Scientist: One glutamate stands out on the helices of prefoldin subunit alpha, from a Hadesarchaea archaeon: in the starting model, three neighbouring residues in the second loop of a nanobody all reach it. Prefoldin is a chaperone that passes unfolded proteins on to a chaperonin. Here are the two chains, numbered sequentially from their first residue.

Target, prefoldin subunit alpha: MKEEEKLRDVLAQIESYRGLSRLLQQQIAELTAVRSEFSMTLNFLMEMEKMKEGDQILTPVGSGSFIKAKIDSTNVVLVSVGANVVVEKTPKEAREILESRIKEIDETLKTLRENLDKVDERLRSLTPEAEKLMRESRRGT
Starting nanobody, the first parent: QVQLQESGGGLVQPGGSLRLSCAASGSTSDILLMGWYRQPPGKQREWVATITKRGFANYADSVKGRFAISRDNAKNTVYLQMNDLKPEDTAVYYCNAVTKDDLSWGQGTQVTVSS

Predicted structure:
Amino acid sequence: MKEEEKLRDVLAQIESYRGLSRLLQQQIAELTAVRSEFSMTLNFLMEMEKMKEGDQILTPVGSGSFIKAKIDSTNVVLVSVGANVVVEKTPKEAREILESRIKEIDETLKTLRENLDKVDERLRSLTPEAEKLMRESRRGT
Amino acid sequence: QVQLQESGGGLVQPGGSLRLSCAASGSTSDILLMGWYRQPPGKQREWVATITKRGFANYADSVKGRFAISRDNAKNTVYLQMNDLKPEDTAVYYCNAVTKDDLSWGQGTQVTVSS
Repeated sequence: MKEEEKLRDVLAQIESYRGLSRLLQQQIAELTAVRSEFSMTLNFLMEMEKMKEGDQILTPVGSGSFIKAKIDSTNVVLVSVGANVVVEKTPKEAREILESRIKEIDETLKTLRENLDKVDERLRSLTPEAEKLMRESRRGT
Repeated sequence: QVQLQESGGGLVQPGGSLRLSCAASGSTSDILLMGWYRQPPGKQREWVATITKRGFANYADSVKGRFAISRDNAKNTVYLQMNDLKPEDTAVYYCNAVTKDDLSWGQGTQVTVSS
């Protein structure tokens, strides 16, 4: 392979791996945020099992703001099942659903991080090769 | 190893709809996450939507409320229902599968939104 063709190929590989690294990092960040929200909800449900009807709670309304509310029932939780549909569940059933969702997210995150590590390792090996080829191309001109 | 084949792309007018399909074959029992990414003309590939094995979907902000991802585990197929399409949705759409050991991509399907 000609030296200039090899350099072009290595640089194209680097660009491809940088793109993939960015996509993996984005997905890891999105799933991490979802996991954090599920974990916070799970913690609230565990605290709710210690509460009684009429107890005051702080209900988040977004952007770090809350309203004060009173617990209407300790035995019913509304759980989203997608497509803007919610269903009634007991707190125990809701916890089991969230625990299962968190577990699935954790398995996926582990795989995404391992793939990101492989991509970053490949980038580490290609970058010195590109630098070497650029130095050799300048001398051989 | 997982092989992915996208279909359902095409030319559509603004406001129109398309449904993309991605059939997975090979070692499909290992798939943890499937998703859609897109590459607009002259831009880098960007995330669109993902769906977990148990059906929990997540979306990029730019497509929330317009796109819906679903999967049929019996057929090892993921779908992307795209509604209210806009010119900025024009891209090559790629299917992606994450397994325990690897990450697989399809070859892509072109979606063009133009009057």

Colleague: That glutamate is the target's E104, met by the binder's T52, K53 and R54 in CDR2. Around it lies a mostly greasy, partly polar surface: L33 in CDR1 rests on the target's T108, V98 in CDR3 on L112, and L103 in CDR3 on L24. Structures and outcomes alike are computed, not measured; each verdict is a prediction drawn from a modelled interface.

Scientist: Kindly let me know what you would expect D102A, in CDR3, to do to the strength of binding, if anything.

Colleague: Probably nothing; predicted binding is about the same, so the parent stays. D102 makes only slight contact with the target's N115. The mutant has no reliable modelled pose, so A102's own contacts can't be read. Perhaps so light a contact leaves little to lose when the charge goes.

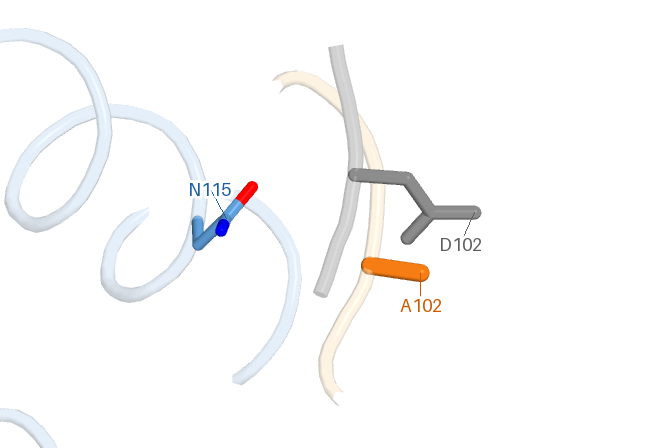
D102A beside the target's N115, with the old side chain in gray, the new one in orange and the target in blue. Here and below, any dashes link polar atoms that lie close in one sampled model; the discussion ignores those that don't recur across predictions.

Scientist: Give me a call on N58K, at the end of CDR2: keep, cut, or indifferent?

Colleague: Cut; binding is predicted to worsen, and the parent stays. N58 lightly touches the target's E30 and V34. A lysine near E30 sounds attractive on charge alone, yet the prediction goes the other way. With no dependable pose for K58, the contacts don't explain why.

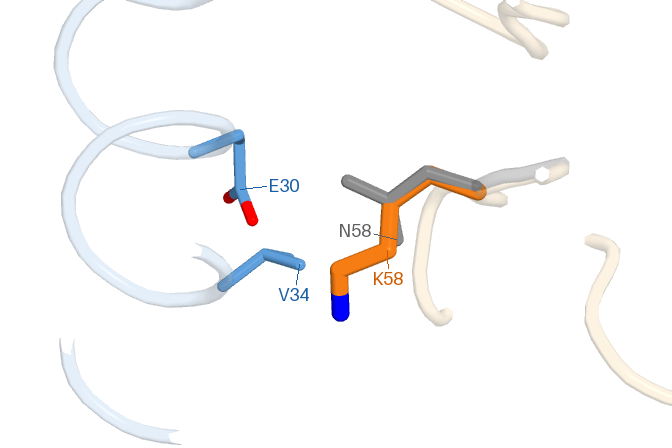
N58K near the target's E30 and V34, with the mutant laid onto the parent's pose.

Scientist: Is V98L, in CDR3, something I'd regret ordering, binding-wise?

Colleague: No, it is predicted to improve binding by a large margin, and it becomes the new parent. V98 sits against the target's L112; L98 covers both L112 and T111. The likely reason is size: a larger greasy side chain buries more of this surface.

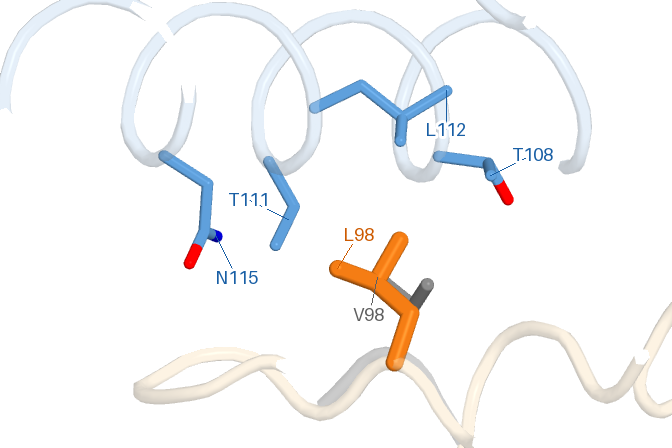
V98L near the target's T108, T111, L112 and N115.

Scientist: Briefly: K100T, two residues further along CDR3, and binding?

Colleague: Impairs it badly, by prediction, so the V98L parent stays. K100 lies lightly against the target's T111 and E114. Threonine is shorter and uncharged, so the swap presumably gives up an attraction to E114. T100 has no trustworthy pose to check that against.

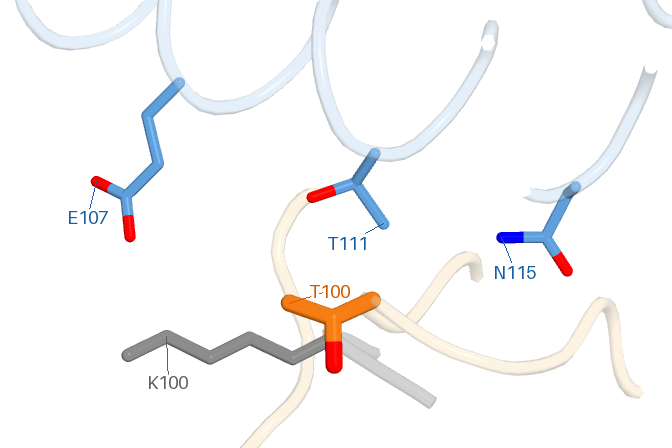
K100T near the target's E107, T111 and N115, with the mutant laid onto the parent's pose.

Scientist: In which direction does T50S, at the start of CDR2, push binding?

Colleague: Downward, the model predicts, and the parent is unchanged. T50 grazes the target's Q27, and S50 does the same. Serine keeps the hydroxyl and loses only a methyl group, so the listed contacts don't account for the drop.

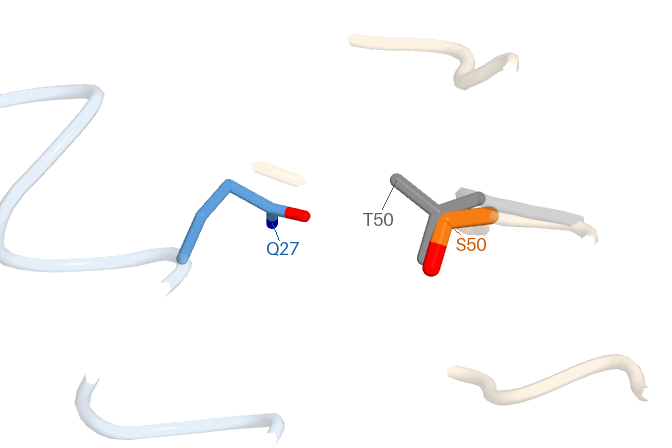
T50S beside the target's Q27.

Scientist: Same position, then. Kindly let me know what you would expect T50I to do to the strength of binding, if anything.

Colleague: Probably weaken it, and by a lot; the parent stays. Isoleucine has no hydroxyl to offer the polar Q27 and is bulkier than threonine. Either could hurt, though I50 has no reliable pose to show which. With serine also predicted worse, threonine looks like the best of the three here.

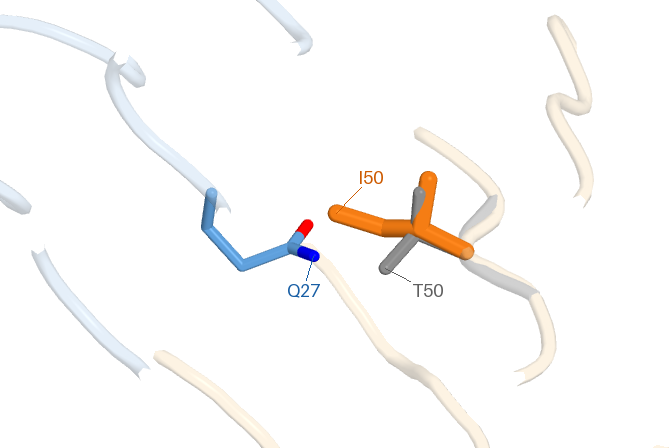
T50I beside the target's Q27, with the mutant laid onto the parent's pose.

Scientist: Give me a call on L98I, back at the CDR3 position that is now leucine: keep, cut, or indifferent?

Colleague: Cut; binding is predicted to worsen, and L98 stays in the parent. L98 touches the target's T111 and L112, whereas I98 keeps only L112. Elsewhere, the binder's Y37 gains an H-bond to Q27, which evidently doesn't make up for it. Isoleucine is just as greasy, so the shape of the side chain seems to matter too.

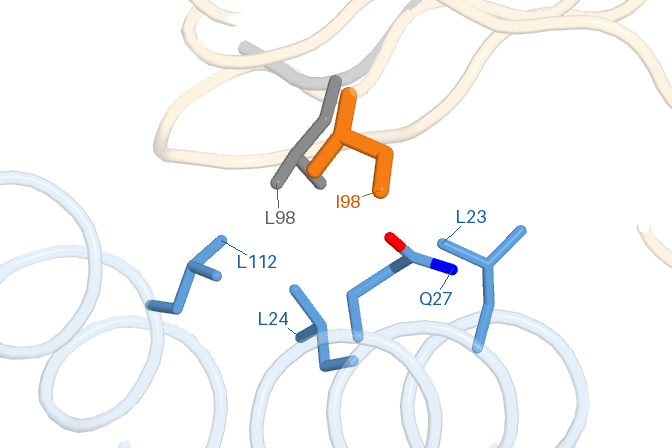
L98I near the target's L23, L24, Q27 and L112, with the parent laid onto the mutant's pose.

Scientist: Is D101R, a charge reversal in CDR3, something I'd regret ordering, binding-wise?

Colleague: Not really; predicted binding is about unchanged, and the parent keeps D101. In both versions residue 101 makes a backbone H-bond to the target's K118. That contact doesn't come from the side chain, which probably explains why even a reversed charge is tolerated in this parent.

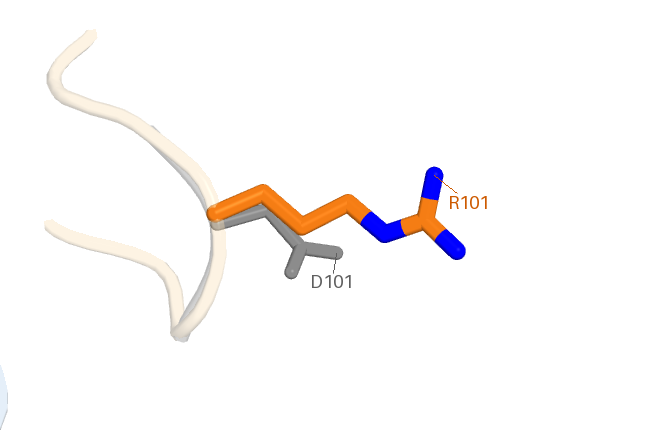
D101R on the binder, with no target residue close enough to be drawn.

Scientist: Briefly: T52K, in CDR2, and binding?

Colleague: Impairs it severely, by prediction; the parent stays. T52 H-bonds to the target's E104 and also nestles against it. Lysine would bring an opposite charge, but it is much longer, and may not fit where the compact threonine does. That is a guess, since K52 has no dependable pose.

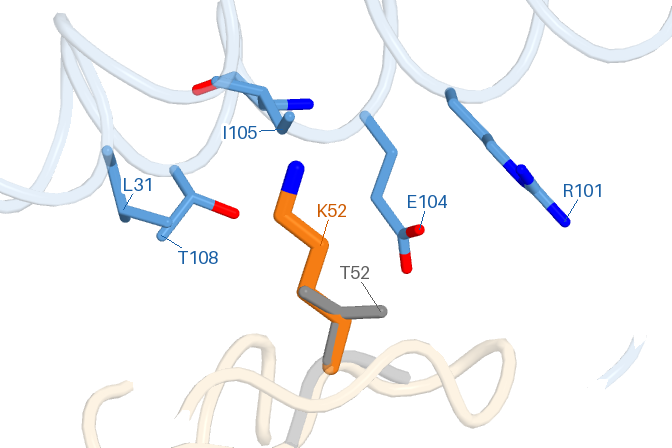
T52K near the target's L31, R101, E104, I105 and T108, with the mutant laid onto the parent's pose.

Scientist: In which direction does L33V, in CDR1, push binding?

Colleague: Downward, and steeply, in the prediction, so L33 remains. L33 rests against the target's T108. Valine is greasy but smaller, so it probably fills that contact less well, though the mutant's pose is too uncertain to confirm it.

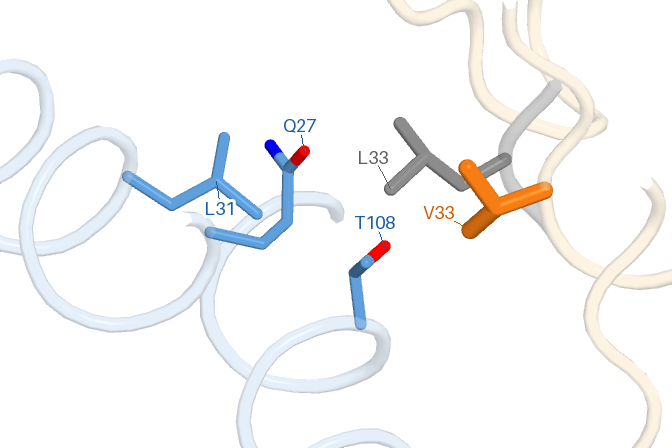
L33V near the target's Q27, L31 and T108.

Scientist: Now a double mutant. Kindly let me know what you would expect R54V+D101Q, one swap in CDR2 and one in CDR3, to do to the strength of binding, if anything.

Colleague: Probably weaken it, by a large margin; the parent keeps both residues. R54 lies along the target's E104 and makes a backbone H-bond to it, while D101 makes its backbone H-bond to K118. Valine removes a positive charge facing E104, a plausible cause. But the swaps come together and the pose is unreliable, so neither can be blamed alone.

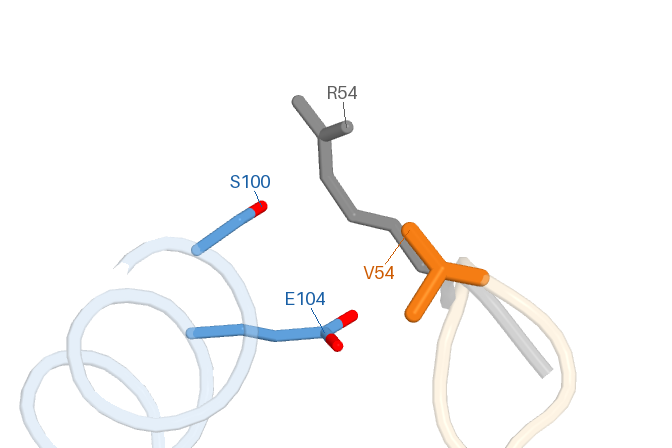
R54V near the target's S100 and E104, with the mutant laid onto the parent's pose.

Scientist: Give me a call on L103M, late in CDR3: keep, cut, or indifferent?

Colleague: Keep; binding is predicted to improve, and the parent now carries V98L+L103M. L103 only skims the target's L20, L24 and N115, while M103 settles firmly against L24. Methionine is long, flexible and greasy, which probably helps it reach that leucine.

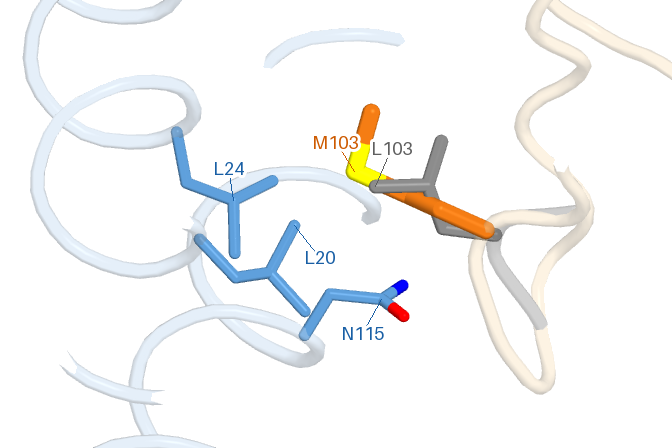
L103M near the target's L20, L24 and N115.

Scientist: Is K53R, in CDR2, something I'd regret ordering, binding-wise?

Colleague: Not really; predicted binding is about the same, and the parent keeps K53. Either residue makes a backbone H-bond to the target's E104. The swap also preserves the positive charge, so little of consequence seems to change.

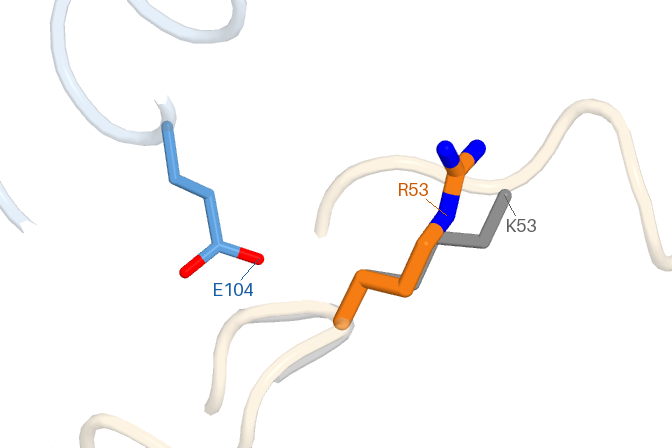
K53R beside the target's E104.

Scientist: Briefly: L32A+F56I, one swap in CDR1 and one in CDR2, and binding?

Colleague: Improves it, by prediction, and both swaps join the parent. L32 touches the target's E107 and T111; A32 keeps only T111. F56 sits on V34 and F38, whereas I56 meets F38, R101 and I105. In CDR3, L98 adds N115, K100 gains a backbone H-bond to K118, and D101 forms a salt bridge with K118. The framework's R45 loses its contact with L23. Isoleucine's greasy contacts may help, but nothing here separates the two swaps.

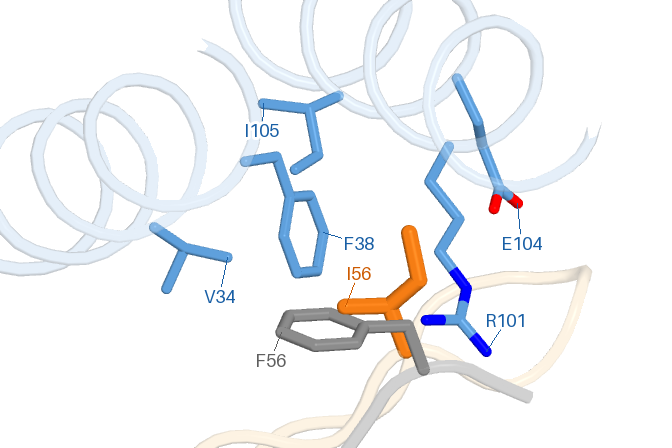
F56I near the target's V34, F38, R101, E104 and I105.

Scientist: In which direction does L98N push binding in this new parent?

Colleague: Downward, the model predicts, so L98 stays. L98 covers the target's T111, L112 and N115. N98 keeps L112 and gains an H-bond to Q27, but loses the other two. The binder's L33 picks up Q27, L31 and L112, while W47 lets go of Q26 and Q27 and T50 loses its H-bond to Q27. A polar side chain probably suits this largely greasy contact poorly.

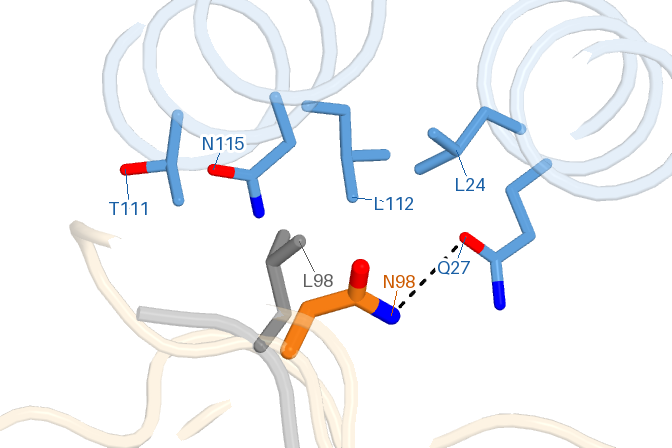
L98N near the target's L24, Q27, T111, L112 and N115.

Scientist: Kindly let me know what you would expect K100Y, in CDR3, to do to the strength of binding, if anything.

Colleague: Probably weaken it, and heavily; the parent keeps K100. K100 makes backbone H-bonds to the target's N115 and K118. Y100 has only light contact with T111, E114, N115 and K118. Like threonine before it, tyrosine lacks lysine's positive charge near E114, which may be part of the cost.

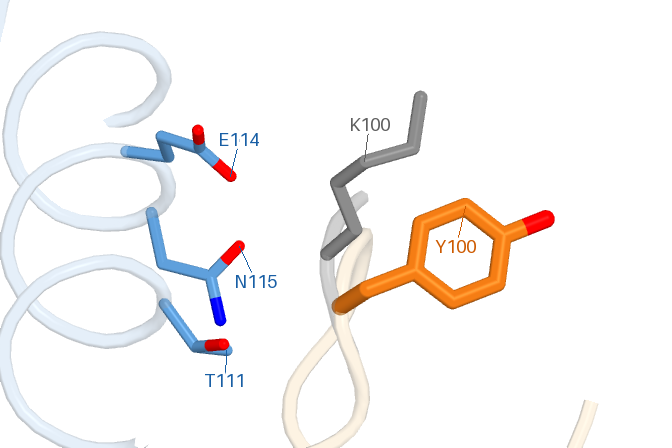
K100Y near the target's T111, E114 and N115.

Scientist: So where does that leave the best design?

Colleague: With V98L+L103M+L32A+F56I, predicted to bind far better than the starting nanobody. Whether it binds in reality is unknown.

Final nanobody: QVQLQESGGGLVQPGGSLRLSCAASGSTSDIALMGWYRQPPGKQREWVATITKRGIANYADSVKGRFAISRDNAKNTVYLQMNDLKPEDTAVYYCNALTKDDMSWGQGTQVTVSS

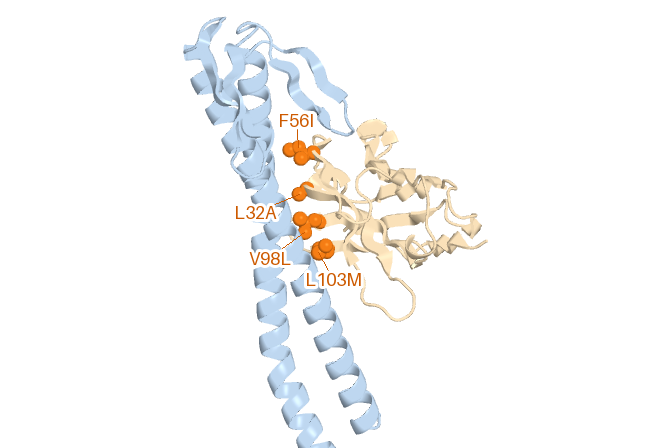
The whole final complex, with the target in pale blue, the binder in pale orange and the side chains that differ from the start as orange spheres.

Scientist: What does this target want from a binder, then?

Colleague: The predictions favor greasy side chains of the right size along the helices: leucine at 98 over T111, L112 and N115, leucine at 33 on T108, and methionine at 103 on L20 and L24. At 98, valine, isoleucine and asparagine all fare worse.

Facing E104, they favor a compact threonine at 52 and a positive residue at 53, where lysine and arginine do equally well. Arginine at 54 looks worth keeping, though its only test is in a double mutant. At 50, threonine beats both serine and isoleucine beside Q27. Lysine at 100, near E114 and K118, looks hard to replace.

A32 and I56 are favored as a pair, with their separate shares unknown. Position 101 tolerates arginine in an earlier parent, but D101 now has a salt bridge with K118, so that freedom may not carry over.

What to avoid, on these predictions, is trimming L33, putting a polar residue at 98, or adding lysine at 52 or 58 merely because a glutamate is near.